# Side-chain replacements in a minibinder against Hsc66

A loop methionine, followed by a glycine and flanked by basic residues, marks this site on Hsc66, an Hsp70-family chaperone from Pseudomonadota. Nearby, a helix presents both nonpolar and charged side chains. The starting design, a 92-residue minibinder, meets this surface with the strands of a sheet and an acidic N-terminal loop.

Target sequence: MALLQISEPGLSAAPHQRRLAAGIDLGTTNSLVATVRSGQAETLPDRQGRYLLPSVVNYQPSGLSVGYDARQNAALDPVNTISSVKRMMGRSLVDIQTRYPHLPYQLQASENGLPMIQTAGGLLNPVRVSADILKALAARATEALAATSTAW

Starting binder sequence: QDHEEDYTVYFFEDEDNNGNLLLLFIMQSDKHLYIVIFRGNDVVVEVAVASDDVKDFGEKPLTVDFEGEIVTVKNIDEAADVAFDFAKRKLQ

Folding the sequences together gives this model.
């Protein structure tokens, strides 16, 4: 379950490590990020005031987009617009094709039988797609933390 | 009867030897641990562990393979330290 997580401070000797004072929910359809302010969790909006981030990434040779912008391209560019990637995590390609036989993606197996997704932005695995969503949410949280100086 | 796995996500920041920002995500479920480090848009480290031992990681150590460098780490914080060290050496 990808619920809001409160991170405890690390006691590691890592000299430059910083913990995010926020929780990320990587959902199947939508993802979100929340921070704790005044003893209460607060979900963080984008610049348009929207709190959810569609779990969608569109890949192009020039770069990628995440969320609503990516979702707008799903009908026009389905091969390169990866949605609901969480359902592919931890599964073999055979399992995915059995459960989801009509995905529009150009899928191939790695040497270990794990799914790889051929897109215009490159050959990706589901972990990379998930990480691209997380990076967008981390950027949103980092902006909020910079605005409040330090909340950690 | 297929169930999505729930992931706990840990986020860390560091800098490479030239001061470039490194972003680290560790995603942990009952059976999977994923470690990803970005520098800008480049993925520098991408590691996956599939094991029933992952759910007890923190109480028990876990062995992780960083592109042939096999390391046993005690917990998430040590995994992050090792991953950053590996990334910095790889980027030299």
């Amino acid at each position: 379950m990808a619920l809001l997580q409160i991170s405890e401070p690390g006691l590691s000797a890592a000299p430059h490590q910083r913990r995010l004072a926020a929780g990320i929910d990587l959902g199947t359809t939508n993802s979100l990020v929340a921070t704790v302010r005044s003893g209460q969790a607060e979900t963080l909006p984008d610049r348009q005031g929207r709190y959810l981030l569609p779990s969608v990434v569109n890949y192009q040779p020039s770069g990628l987009s995440v969320g609503y912008d990516a979702r707008q391209n799903a009908a026009l560019d389905p091969v390169n617009t990866i949605s609901s990637v969480k359902r592919m995590m931890g599964r073999s390609l055979v399992d995915i094709q059995t459960r989801y036989p009509h995905l529009p993606y150009q899928l191939q197996a790695s040497e270990n039988g794990l799914p790889m997704i051929q897109t215009a932005g490159g050959l990706l695995n589901p972990v990379r797609v998930s990480a691209d969503i997380l990076k967008a949410l981390a950027a949103r949280a980092t902006e909020a933390l910079a605005a409040t100086s330090t909340a950690w | 009867q297929d169930h999505e796995e729930d992931y706990t996500v840990y986020f860390f920041e560091d800098e490479d030897n030239n001061g470039n920002l490194l972003l680290l995500f560790i995603m942990q479920s009952d059976k999977h641990l994923y470690i990803v480090i970005f520098r800008g848009n480049d993925v520098v480290v991408e590691v996956a562990v599939a094991s029933d031992d992952v759910k007890d990681f923190g109480e028990k150590p876990l062995t992780v393979d960083f592109e042939g460098e096999i390391v046993t780490v005690k917990n998430i914080d040590e995994a992050a330290d090792v991953a950053f060290d590996f990334a910095k050496r790889k980027l030299q």

All structures and outcomes below are predictions from a structural model, and none has been verified by measurement. Every replacement is in the binder, and each variant is compared with the parent sequence, meaning the best design up to that point.

## Variant 1: p.Tyr34Met

When placed in the parent sequence, p.Tyr34Met is predicted to shift binding sharply for the worse. Tyr34, on the binder's third strand, rests against target Met89 and Val127 and hydrogen-bonds to the backbone of Gly90. Methionine offers neither a rigid ring nor a hydroxyl, which may explain the loss, although the variant cannot be placed reliably on the target. Tyr34 stays.

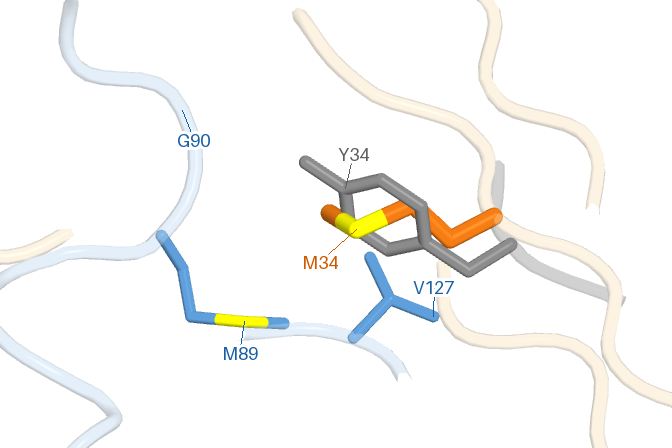
p.Tyr34Met beside target Met89, Gly90 and Val127, with the old side chain gray, the new one orange and target residues blue. Throughout, dashed lines are the polar contacts of just the one model drawn; some don't hold up in repeat predictions, and the text doesn't count them.

## Variant 2: p.Phe38Tyr

Think of p.Phe38Tyr as a roughly neutral replacement for predicted binding. Phe38, also on the third strand, lies against target Arg128, Ala131 and Lys135. Tyrosine keeps the last two and trades Arg128 for Asp132, hydrogen-bonding to both its side chain and its backbone. Other contacts come and go across the interface. The new bonds may only repay the cost of stripping water from the polar groups, and the replacement is not kept.

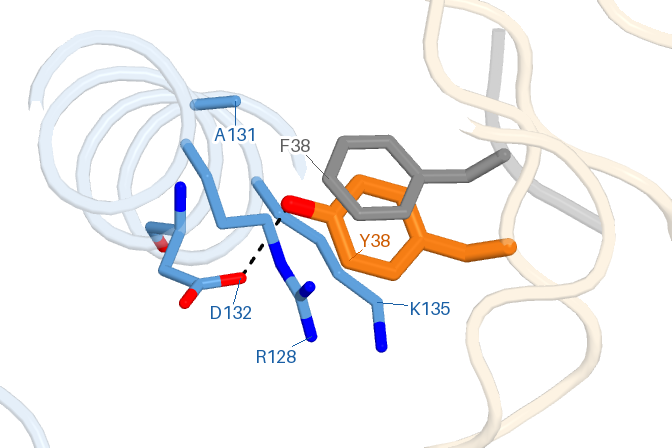
p.Phe38Tyr with target Arg128, Ala131, Asp132 and Lys135.

## Variant 3: p.Glu13Met

The binder bearing p.Glu13Met is expected to stick to the target less well than the parent sequence. On the binder's first strand, Glu13 lies along target Arg18, forming a salt bridge and a hydrogen bond between the two backbones. Methionine could in principle keep the backbone bond but cannot pair with the charge. That is a plausible cause, though the variant's placement is uncertain. Glu13 is retained.

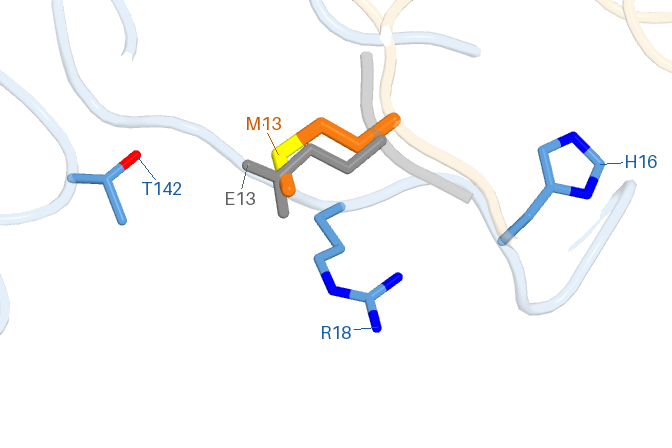
p.Glu13Met with target His16, Arg18 and Thr142.

## Variant 4: p.Tyr34Trp

The modelled affinity of the p.Tyr34Trp variant appears lower than that of the parent sequence. Tryptophan is aromatic and can donate a hydrogen bond, but it is bulkier than tyrosine and holds its donor elsewhere. It may be unable to fit against target Met89 and Val127 while reaching Gly90. No dependable arrangement of the complex emerges, and the replacement is dropped.

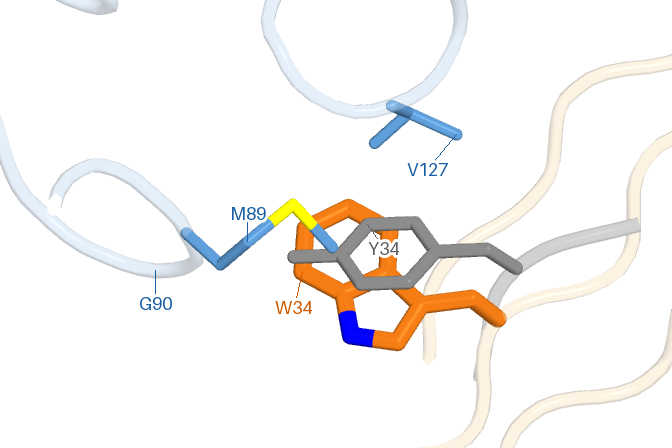
p.Tyr34Trp with target Met89, Gly90 and Val127.

## Variant 5: p.Glu5Arg

Our model suggests that p.Glu5Arg hinders recognition of the target. Glu5, in the binder's N-terminal loop, only grazes target Lys86, Met89 and Gly90. Arginine brushes Lys86 alone, and binder Asp2 loses its close contact with target Arg99. With such light contacts at position 5, the likelier cause is electrostatic: a positive charge now faces a basic patch. Glu5 remains.

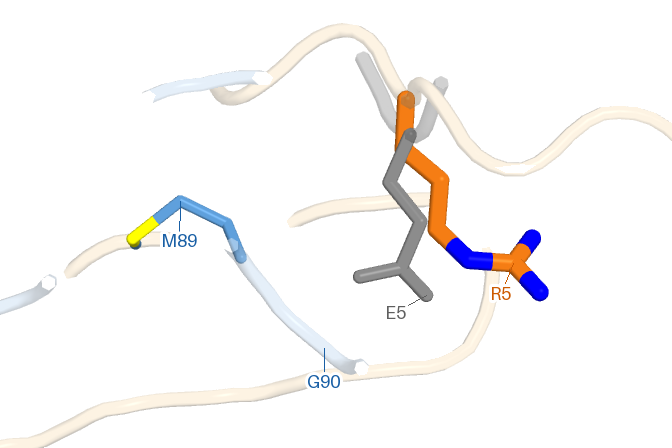
p.Glu5Arg near target Met89 and Gly90.

## Variant 6: p.Asp14Glu

As far as predicted binding goes, p.Asp14Glu is beneficial. Asp14, on the binder's first strand, has no persistent partner on the target, while the longer glutamate just reaches target Gln17. So faint a contact hardly explains the gain. Glutamate generally suits strands better than aspartate, so the binder's own structure may benefit. This variant becomes the parent sequence.

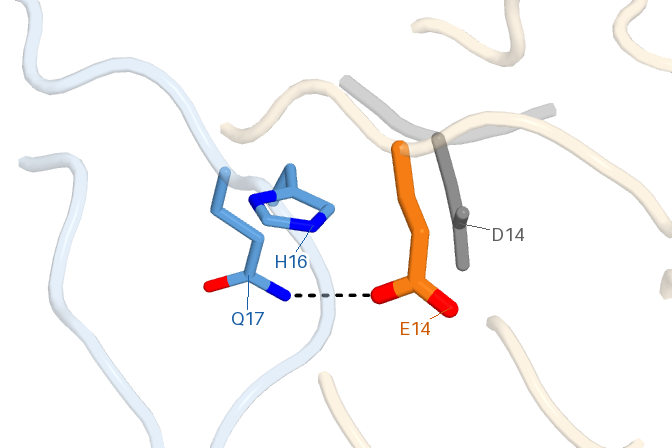
p.Asp14Glu near target His16 and Gln17.

## Variant 7: p.Gln1Tyr and p.Tyr34Leu

Introduced together, p.Gln1Tyr and p.Tyr34Leu shift predicted binding in a strongly unfavorable direction. Gln1, at the binder's tip, has no lasting target contact, whereas Tyr34 sits against target Met89 and Val127. The variant has no trustworthy docked position. A short, branched leucine standing in for the ring is the more obvious suspect, but the two effects cannot be separated. Neither replacement is kept.

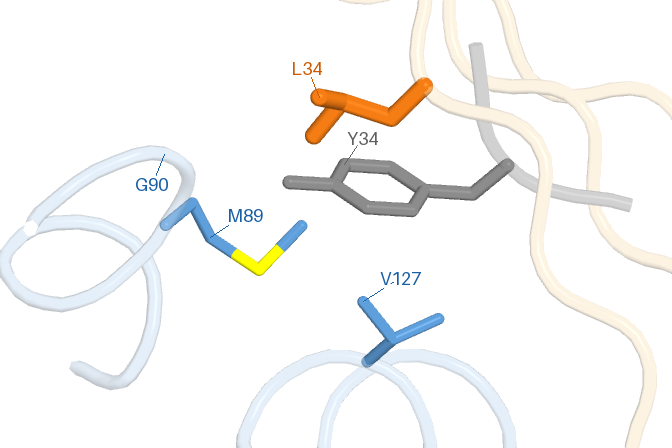
p.Tyr34Leu with target Met89, Gly90 and Val127.

## Variant 8: p.Tyr7Arg

Think of p.Tyr7Arg as a major downgrade to expected binding. Tyr7, in the loop before the binder's first strand, leans on target Met89, a favorable pairing of an aromatic ring with a sulfur-containing side chain. Arginine removes the ring and brings positive charge toward target Lys86. Either could matter, but the model cannot settle how this variant binds. Tyr7 stays.

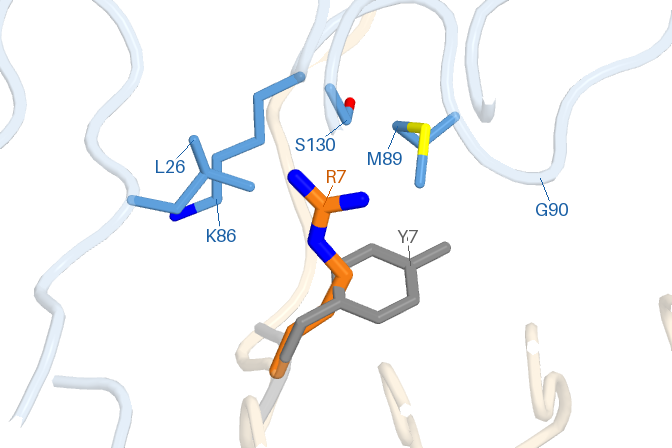
p.Tyr7Arg, laid onto the earlier design's pose, with target Leu26, Lys86, Met89, Gly90 and Ser130.

## Variant 9: p.His3Asp

The binder bearing p.His3Asp is predicted to hold the target better than the parent sequence. His3, in the N-terminal loop, hydrogen-bonds through its backbone to target Arg91. Aspartate instead forms salt bridges with both Arg91 and Arg99. Added negative charge probably complements this basic patch, consistent with the predicted penalty for arginine at binder position 5. Asp3 is carried forward alongside Glu14.

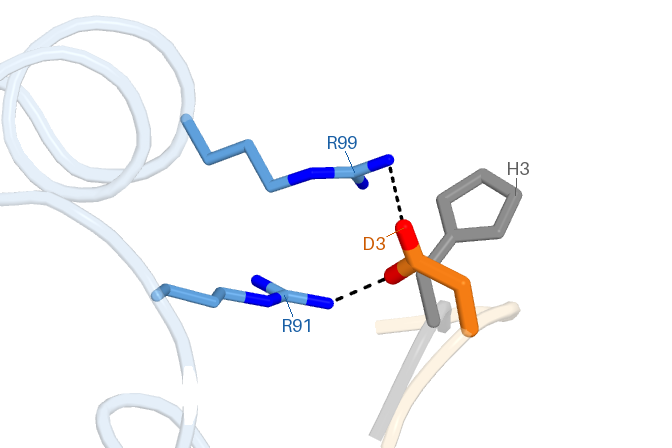
p.His3Asp with target Arg91 and Arg99.

## Variant 10: p.Tyr34Trp

Seemingly, with Asp3 and Glu14 present, the p.Tyr34Trp variant's computed affinity is far below that of the parent sequence. Tyrosine here contacts target Met89 and Val127 and bonds to the Gly90 backbone, while tryptophan again leaves the complex poorly defined. The earlier gains evidently do not offset what is probably a mismatch in shape. Tyr34 is retained.

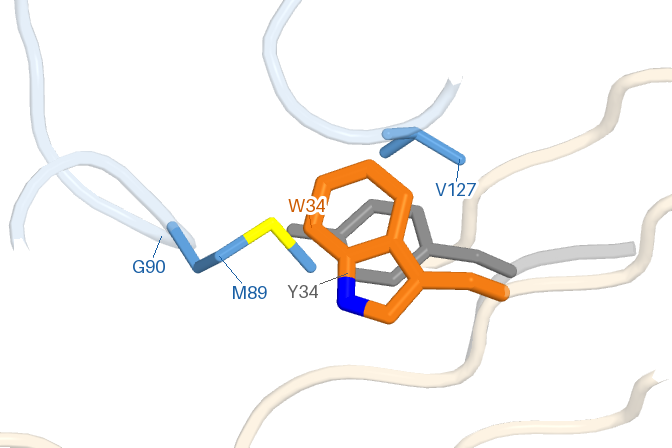
p.Tyr34Trp in the updated binder, with target Met89, Gly90 and Val127.

## Variant 11: p.Tyr7Phe and p.Phe84Glu

Our model suggests that p.Tyr7Phe with p.Phe84Glu greatly hinders recognition of the target. Phe7 preserves the contact with target Met89, and position 84, in the binder's second helix, has no regular target contact before or after. Yet the binder shifts on the target. A charge in place of Phe84 might disturb the fold, or the Tyr7 hydroxyl might matter, but the contacts do not decide the question. Both replacements are discarded.

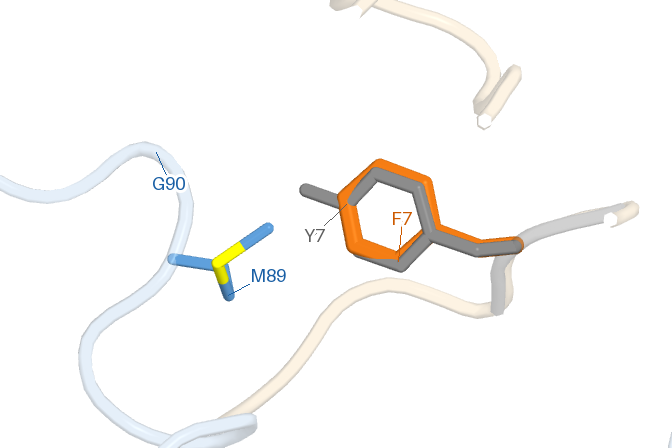
p.Tyr7Phe with target Met89 and Gly90.

## Variant 12: p.Tyr34Met and p.Val43Gln

For predicted binding, the pairing of p.Tyr34Met with p.Val43Gln is highly detrimental. Met34 still meets target Met89 and Val127 but lacks the hydrogen bond to Gly90. On the fourth strand, Gln43 keeps valine's contact with target Arg128 and adds a hydrogen bond to it, while binder Phe38 also comes against that arginine. Since p.Tyr34Met alone fares very poorly in an earlier background, it probably contributes here, and the effect of Gln43 remains unknown. Neither is kept.

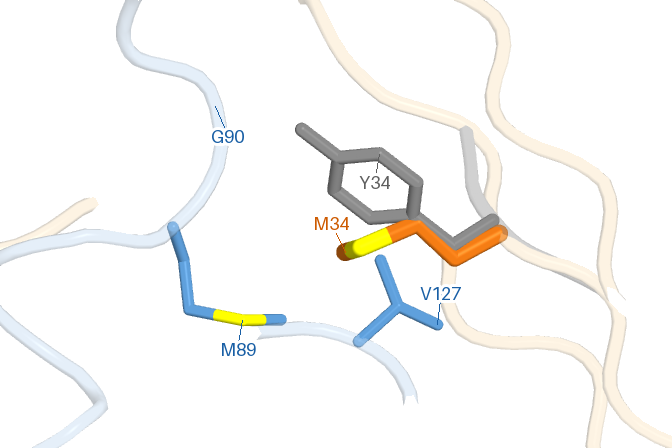
p.Tyr34Met, from the double variant, with target Met89, Gly90 and Val127.

## Variant 13: p.Leu23Glu and p.Glu46Met

When placed in the parent sequence, p.Leu23Glu and p.Glu46Met shift modelled binding favorably. On the second strand, Leu23's nonpolar contact with target Lys135 becomes a salt bridge, while binder Asn41 loses its hydrogen bond to that lysine. On the fourth strand, Glu46's hydrogen bond to target Asn125 gives way to methionine nestling against Val127 and Arg128, whose long stem offers nonpolar surface. Both changes make chemical sense, but neither can be credited alone. Both are carried forward.

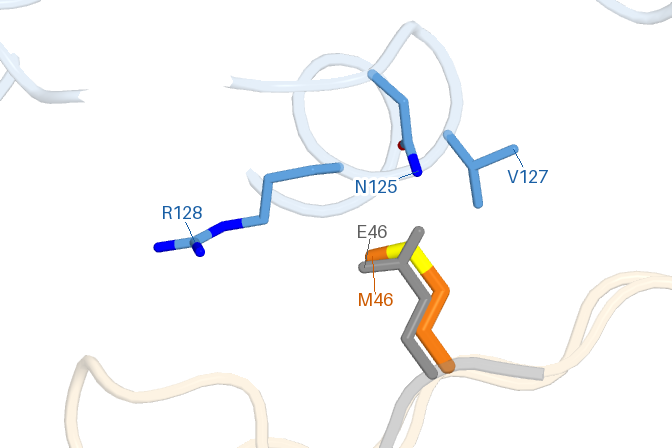
p.Glu46Met with target Asn125, Val127 and Arg128.

## Variant 14: p.Phe38Met

Think of p.Phe38Met as a downgrade to predicted binding. Phe38 now covers target Ala131 and Lys135, and methionine abandons both for Arg128. New contacts from binder Tyr10 to target Gln5 and binder Glu14 to target His16 do not compensate. Because tyrosine is tolerated at position 38, a flat ring seems to be what suits this face of the helix. Phe38 stays.

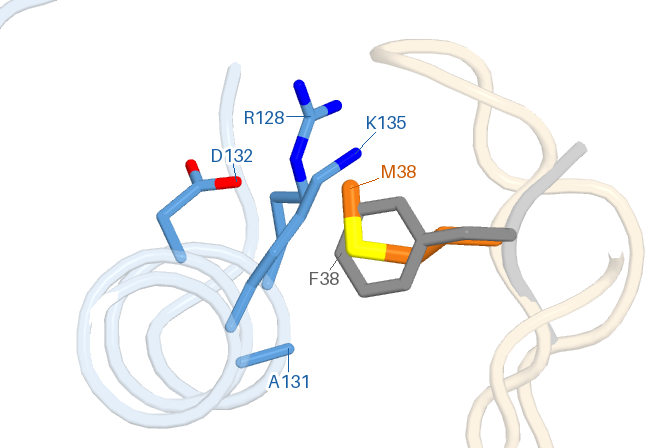
p.Phe38Met with target Arg128, Ala131, Asp132 and Lys135.

## Variant 15: p.Phe12Tyr

The binder bearing p.Phe12Tyr is expected to stick about as well as the parent sequence. Either ring at this first-strand position lies against target Arg19, and the added hydroxyl finds no hydrogen-bond partner on the target. Binder Phe84 gains a contact with target Gln17, without evident benefit. The replacement is not adopted.

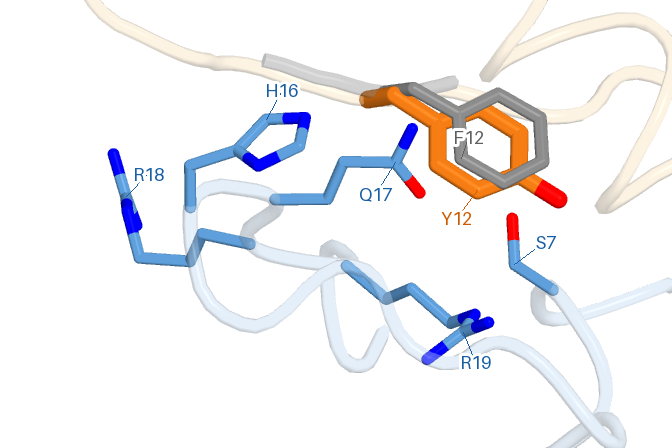
p.Phe12Tyr with target Ser7, His16, Gln17, Arg18 and Arg19.

## The resulting design

The best design overall is variant 13, which combines p.His3Asp, p.Asp14Glu, p.Leu23Glu and p.Glu46Met. It is predicted to bind far better than the starting design, with a confidently modelled interface.

Final binder sequence: QDDEEDYTVYFFEEEDNNGNLLELFIMQSDKHLYIVIFRGNDVVVMVAVASDDVKDFGEKPLTVDFEGEIVTVKNIDEAADVAFDFAKRKLQ

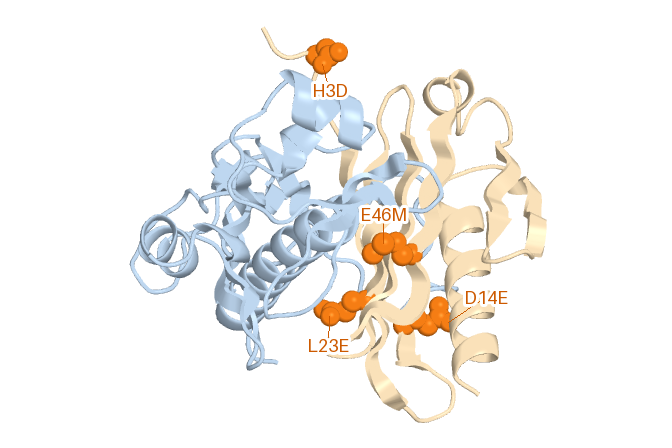
The final complex, with the target pale blue, the binder pale orange and side chains that differ from the start shown as orange spheres.

## What the target wants from a binder

The predictions favor aromatic rings around the target's Met89 loop. Binder position 34 prefers tyrosine, which spans target Met89 and Val127 and bonds to the Gly90 backbone. Binder Tyr7 also rests on Met89.

Along the target helix, binder Val9, Phe11, Phe25, Met27 and Val36 cover Ala131, Leu134 and Ala138, although these binder positions are not varied here. Position 38 favors phenylalanine or tyrosine, and position 12 accepts either ring against target Arg19. Glu23 and Met46 are favored as a pair, supplying a charge for target Lys135 and a nonpolar partner for Val127 and Arg128.

Around this core, the predictions favor acidic residues at binder positions 3, 5, 13 and 14. Individual pairings are less certain: the final model lacks the earlier salt bridges of Asp3 and Glu13, and instead joins binder Asp6 to target Lys86 and binder Asp77 to target Arg19. The changes to avoid, on these predictions, are arginine at positions 5 or 7, methionine at 13 or 38, the combination of Phe7 with Glu84, and giving up Tyr34.